Designing a minibinder against a TnsA endonuclease domain

An isoleucine sits on one of the target's beta strands, offering a binder both a greasy side chain and a backbone to pair with. The target is a bacterial TnsA endonuclease N-terminal domain-containing protein, and the binder has 64 residues. Every structure and binding outcome here comes from prediction, not measurement.

Target sequence: MEKSKRKVVTRAPARTVRILNLNGVLPHPVEAESKLEGDFVRQAALSSITKAIVSQPFTLPVSPEGYTPDYLVSTTGESRVVVEVKLARKVAEYTALFDRAAEYLRARRHEFFVATEKTIRRTNSHQRALLLLRYAKAVYPEQQRQRAVEFTRSYKNGVALGTILAKTQLRRELIYHLIGRKQLTTGPRLSLDDSALVFIPNASETTDEDFLARWLGLAPWR

Starting binder: DDDDLVIYYIEDDNPLTDKLMKDLKERIKNRRKRHKGKARIYIRYRDADGRYVTLDWKTLEKLQ

Backbone model:
Amino acid sequence: MEKSKRKVVTRAPARTVRILNLNGVLPHPVEAESKLEGDFVRQAALSSITKAIVSQPFTLPVSPEGYTPDYLVSTTGESRVVVEVKLARKVAEYTALFDRAAEYLRARRHEFFVATEKTIRRTNSHQRALLLLRYAKAVYPEQQRQRAVEFTRSYKNGVALGTILAKTQLRRELIYHLIGRKQLTTGPRLSLDDSALVFIPNASETTDEDFLARWLGLAPWR
Amino acid sequence: DDDDLVIYYIEDDNPLTDKLMKDLKERIKNRRKRHKGKARIYIRYRDADGRYVTLDWKTLEKLQ
């Protein structure tokens, strides 16, 4: 009698889940299962109205197996924005699912967006977000931080980064730190050259959903 | 469902804080609940010397 062959067990591949601990910027760590998801989270975190980002926040009864969107973004104005991160070439496969999800979420006062590499990476702002969030973790003397903020506040319509540096003699890295902490901003492109206009983040005249959509270069799913 | 080996990759350069360890504990508990306690969990992080270390969760909790 031949010895029975061992059962070949196909093991699922290891799943790597990145933990983005954006301490001082978001209240809790955020999961990312791809580089593209991480790029989204970092840019969303730098929006002045982003209060929290929760990964895989809930499962929607909009398919037989259920659908769990990638992120819930909660805003300082109490809006709730749901975001799916997907490669652009894959989006068409999910149109019916996303239509049902958007309808379900809209009935519950949640907006639904789909973010792809076409928007997340369109201006290289994802690379600048990485840089800014590294500086956000650094420690600077409070007196220097206050000098930079107060100098910038004195310009109603913003002031060039190069002018701040020349007039205050403060380090560029401090200004990057303040942008990463959302005490200053250069807008959604996260411009960091000397001509970049730096200003104090202000309350928007638009809804939080519209502000966040413009910040991320997105439109509501239709 | 085939999610039985997970590596949580901590992108921070600093030692694991108590706050982060508490968050990881809750995340792992929730993931195991979703997968009927079958998830094998490893944590990849930077130690105090800046080297990447990968440890199973049970071992890492003991070092806390």

That isoleucine is I19. The binder's first strand pairs with target R15, V17 and I19, while its first helix lies across target P29. Each variant adds one mutation to the best design so far, called the parent sequence.

We begin with N to R at position 30, a helix site with no steady target contact. The variant is predicted to perform on a par with the parent sequence. The arginine finds no partner either, and the asparagine stays.

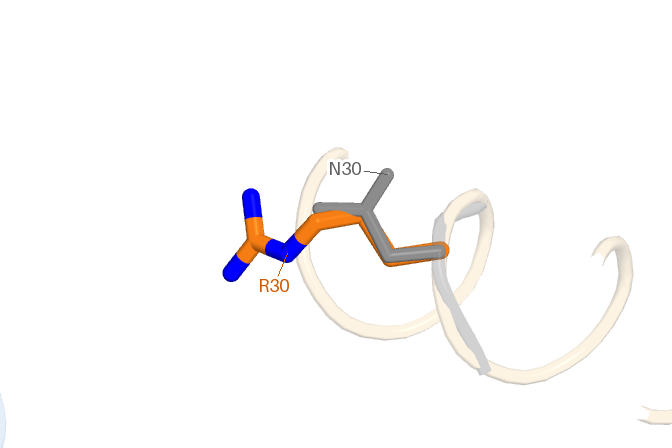
N to R at position 30, with the old side chain gray, the new one orange and no target residue near enough to draw (blue in other close-ups). In every panel, a dashed line is a polar contact in that particular model; the discussion ignores those that don't recur across predictions.

D to M at position 23 replaces a helix aspartate resting on target P29. The prediction flags a possible affinity loss. Methionine reaches target I19 as well as P29, but binder R27 loses its hydrogen bond to the P29 backbone, which may outweigh the added packing.

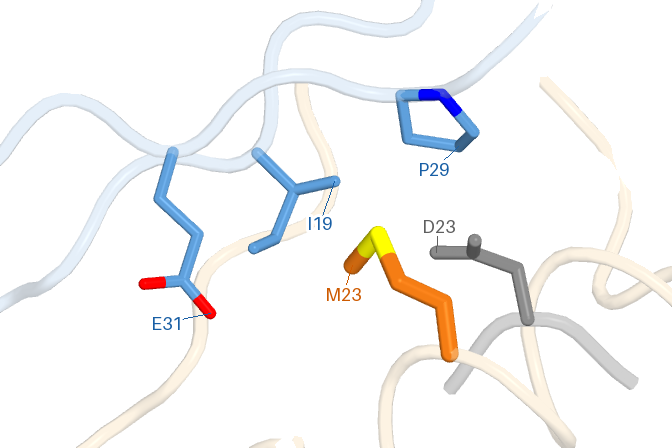
D to M at position 23, with target I19, P29 and E31.

On the binder's second strand, R to A at position 40 removes a positive charge close to target R11. Predicted affinity falls. Alanine has no steady target contact, and relieving a repulsion ought to help, so the contacts leave this unexplained.

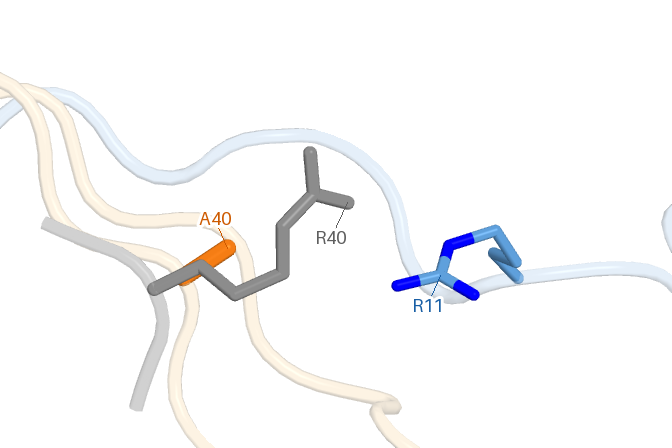
R to A at position 40, with target R11.

I to W at position 10 enlarges a first-strand residue that packs against target I19. Given this mutation, the binder will likely bind far worse. Tryptophan touches target I19, N21 and P29, but the pose shifts and binder D23 leaves P29. The ring is probably too bulky for the original fit.

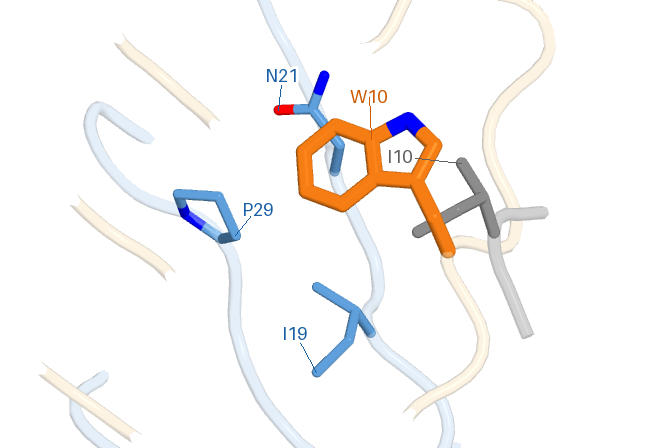
I to W at position 10, with target I19, N21 and P29.

L to Y at position 20 changes a helix leucine lying against target N21 and P29. The modelled variant looks like a far worse binder than the parent sequence. No reliable pose emerges, so it is only a guess that the larger, polar-tipped ring fits poorly.

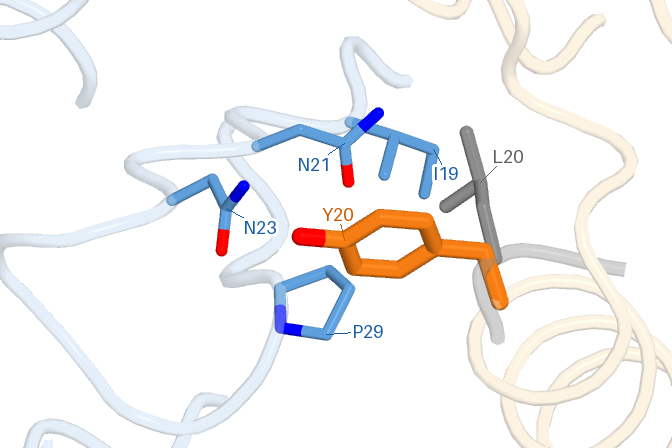
L to Y at position 20, with target I19, N21, N23 and P29.

D to V at position 4 alters a loop residue with no lasting hold on the target. The computed call is neutral. Valine makes no steady contact either. Elsewhere, binder L24 gains packing on target I19 and binder D12 loses its salt bridge to target K137. The aspartate stays.

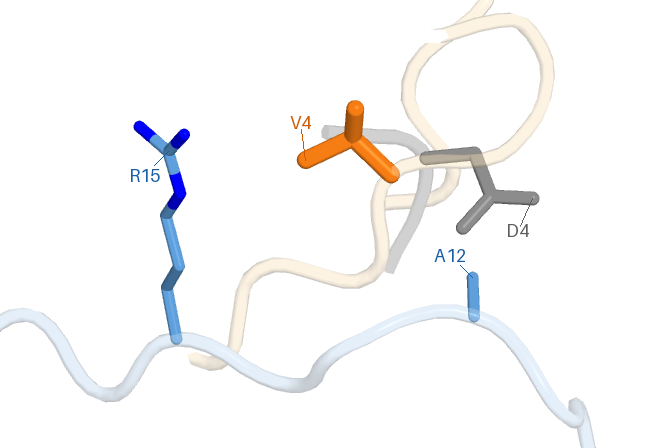
D to V at position 4, with target A12 and R15.

R to F at position 27 replaces a helix arginine that packs on target P29 and E31, hydrogen bonds to the P29 backbone and forms a salt bridge with E31. The variant is predicted to perform far better than the parent sequence. Phenylalanine gives up the polar bonds, keeps the packing and reaches target I19. Binder L24 also settles onto I19, while binder Y8 and R34 gain hydrogen bonds to target E31 and Q56, respectively. The ring plausibly completes a hydrophobic cluster around I19 and P29. F27 joins the parent sequence.

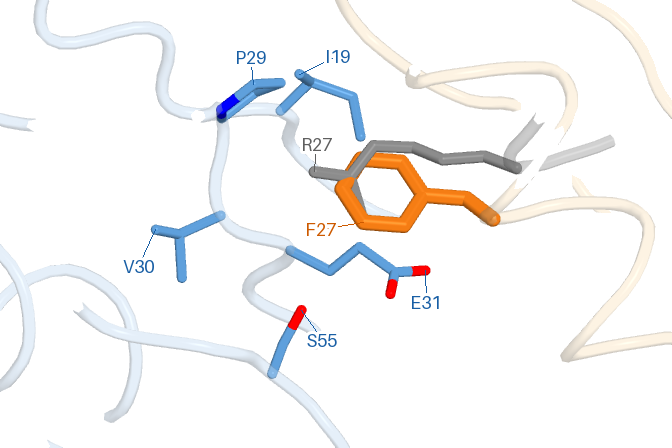
R to F at position 27, with target I19, P29, V30, E31 and S55.

I to V at position 7 trims a strand residue that touches target A14 and pairs with the backbone of R15 and V17. The model flags a possible drop in affinity. Valine keeps the pairing but no longer reaches A14, suggesting that the extra carbon provides useful packing.

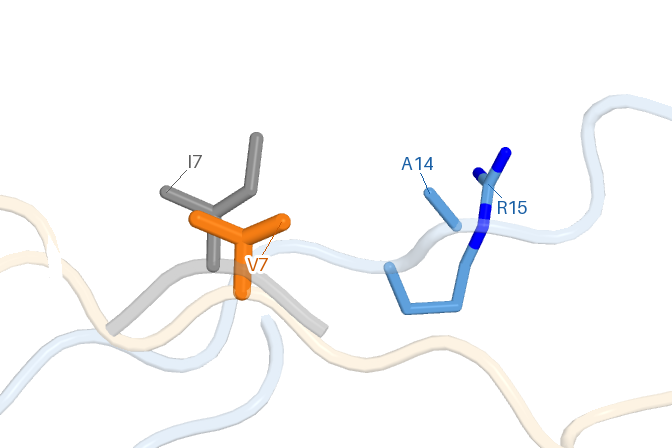
I to V at position 7, with target A14 and R15.

Next door, V to E at position 6 swaps out a valine packed against target V17. Computed affinity falls sharply. Glutamate lies against target R15 instead, without a salt bridge, and binder Y8 and R31 lose their polar bonds to target E31. A charged side chain may suit the spot beside V17 poorly.

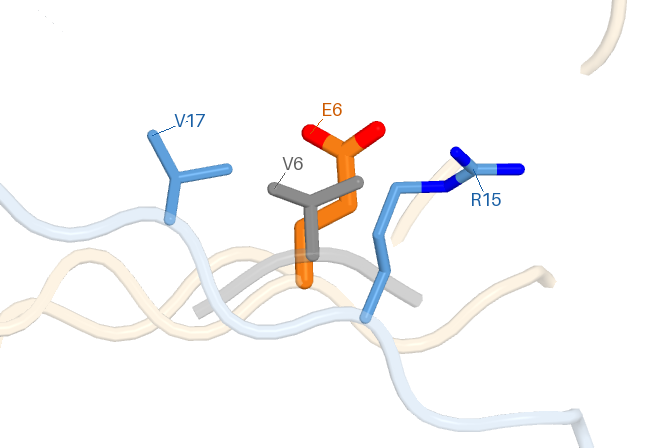
V to E at position 6, with target R15 and V17.

Y to Q at position 9 replaces a ring lying on target T16 and R18, at a residue that pairs with the backbone of V17 and I19. With this mutation, the binder is expected to bind better. Glutamine keeps only the backbone bonds. Binder D12 gains a salt bridge to target R42 and binder L20 packs on target N21, though binder E11 loses its bridge to target R18 and other contacts lapse. Perhaps the slimmer side chain lets the following loop settle differently. Q9 is carried forward with F27.

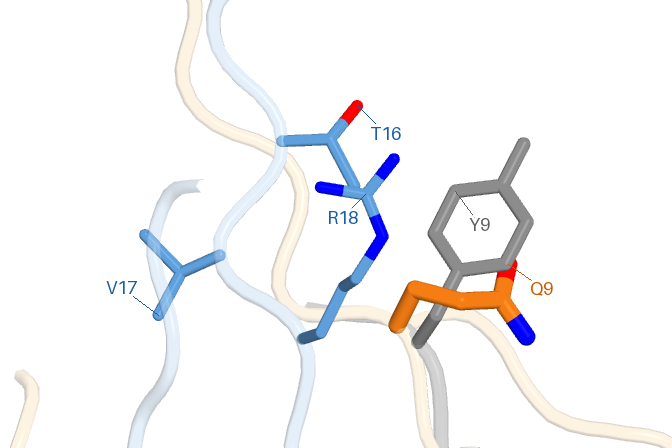
Y to Q at position 9, with target T16, V17 and R18.

D to P at position 2 changes a loop residue with no steady target contact. In the model, the variant looks like neither a better nor a worse binder. Proline also stays clear of the target, and the parent sequence is unchanged.

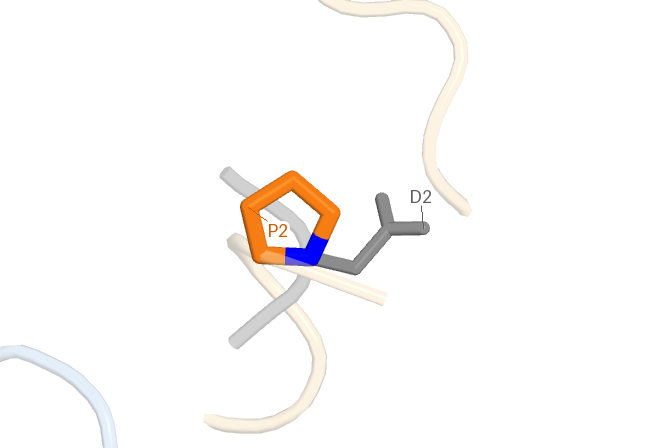
D to P at position 2, with no target residue near enough to draw.

V to I at position 6 lengthens a valine that now only grazes target R15 and V17. The predicted effect on binding is strongly unfavorable. The variant has no dependable pose, so contacts cannot explain it. Since glutamate also fares badly here, size may matter more than charge.

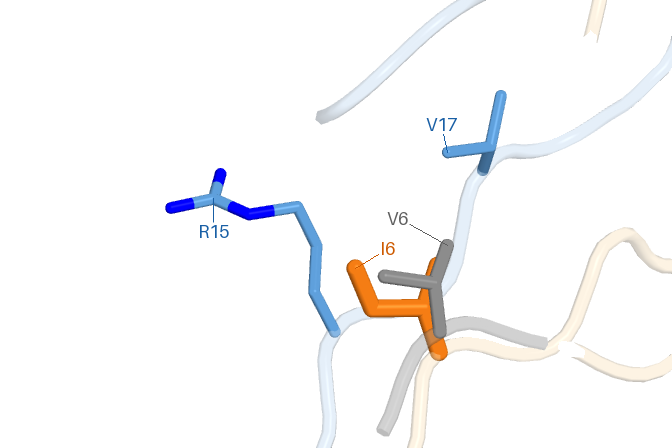
V to I at position 6, laid onto the earlier design's pose, with target R15 and V17.

D to G at position 12 removes a loop aspartate that forms a salt bridge with target R42 and a backbone hydrogen bond to K137. The variant is expected to perform worse than the parent sequence. Glycine holds neither contact. The missing charge and a floppier loop could both contribute.

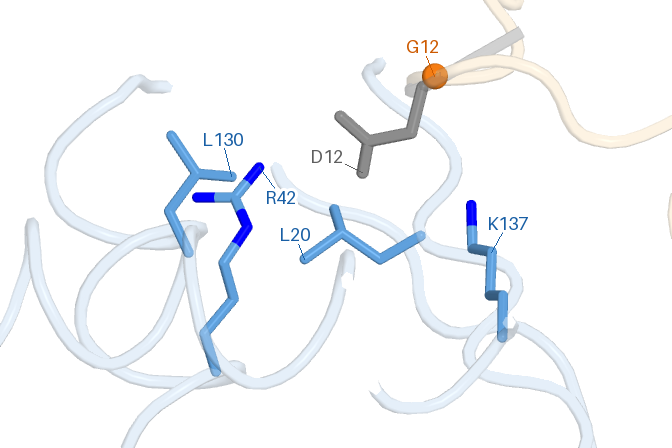
D to G at position 12, with target L20, R42, L130 and K137.

L to V at position 24 shortens a helix residue packed on target I19. The prediction points to a large affinity loss. Valine makes no steady contact, the pose shifts, and binder D12 lets go of target R42 and K137. Leucine's reach to I19 seems to help seat the helix.

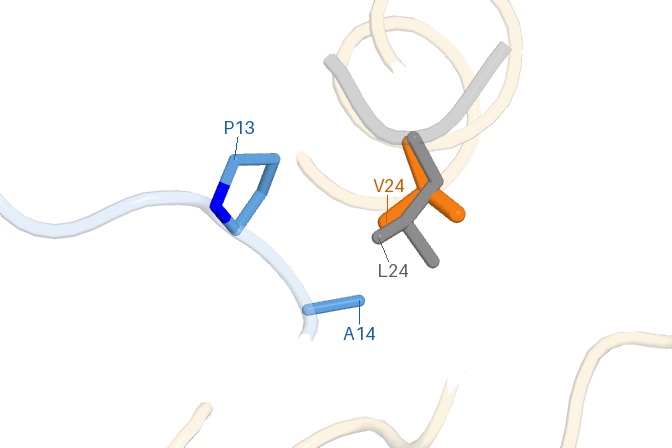
L to V at position 24, with the old binder laid onto the new pose, beside target P13 and A14.

L to E at position 20 puts a charge where leucine meets target N21 and P29. Modelled affinity drops steeply. In a shifted pose, glutamate touches target N23 and forms a salt bridge with K137, while binder D12 loses target R42. Taken with the tyrosine variant, this suggests a need for a medium-sized, nonpolar side chain.

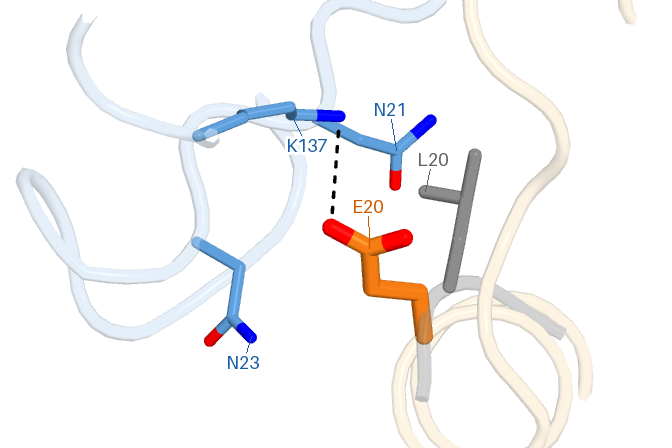
L to E at position 20, with the old binder laid onto the new pose, beside target N21, N23 and K137.

L to I at position 5 reshapes a strand residue that packs on target A14 and pairs with the R15 backbone. Given this mutation, the binder is predicted to bind far worse. The pose moves, and isoleucine pairs with target I19 instead, well along the strand. Leucine's shape may help keep the strands in register.

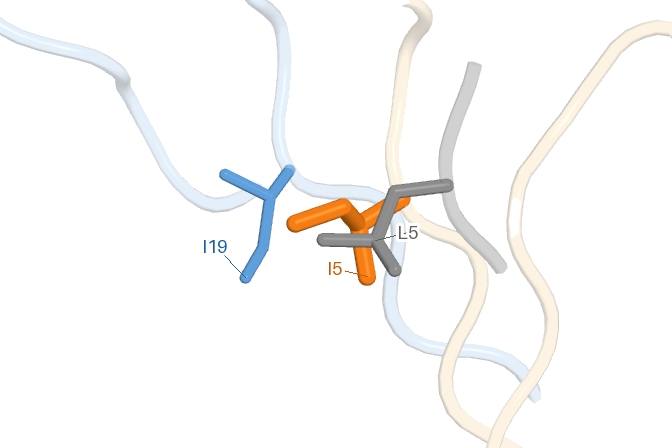
L to I at position 5, with the old binder laid onto the new pose, beside target I19.

L to F at position 24 puts a ring in place of the leucine on target I19. The computed variant looks like a far worse binder than the parent sequence. Phenylalanine touches target I19, N21 and P29, but the pose shifts and binder L20 and D23 come off P29. With valine apparently too short and phenylalanine too bulky, leucine seems to match the space.

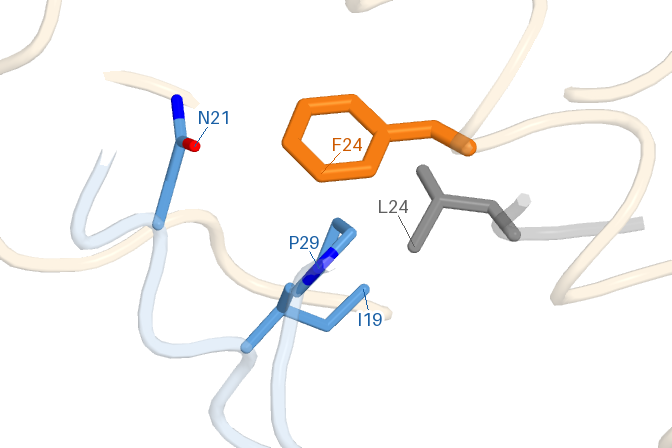
L to F at position 24, with target I19, N21 and P29.

The best design overall carries R to F at position 27 and Y to Q at position 9. It is predicted to bind far better than the starting binder, with a confidently modelled interface.

Final binder: DDDDLVIYQIEDDNPLTDKLMKDLKEFIKNRRKRHKGKARIYIRYRDADGRYVTLDWKTLEKLQ

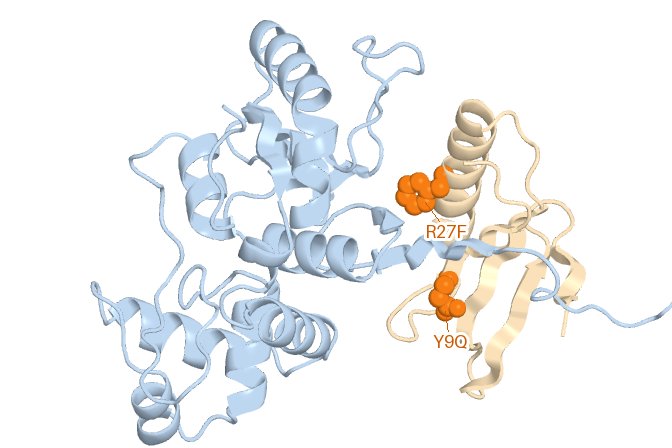
The final complex, with the target pale blue, the binder pale orange and the side chains that differ from the start as orange spheres.

For this target, the predictions favor a strand that pairs with R15, V17 and I19 through binder positions 5, 7, 9 and 11. Along it they prefer leucine at 5 by target A14, valine at 6, isoleucine at 7 and 10, and glutamine over tyrosine at 9. Binder Y8, never varied, covers target V17 and I19.

They also favor a closely fitted hydrophobic helix face over target I19 and P29, with leucines at binder positions 20 and 24 and phenylalanine at 27. Aspartate is preferred at 23, and at 12 opposite target R42, as is arginine at 40 for unclear reasons. The single changes at 2, 4 and 30 make little predicted difference. What to avoid, by these predictions, is a large ring at 10, 20 or 24, a negative charge at 6 or 20, shortening 7 or 24, and even a conservative switch to isoleucine at 5 or 6.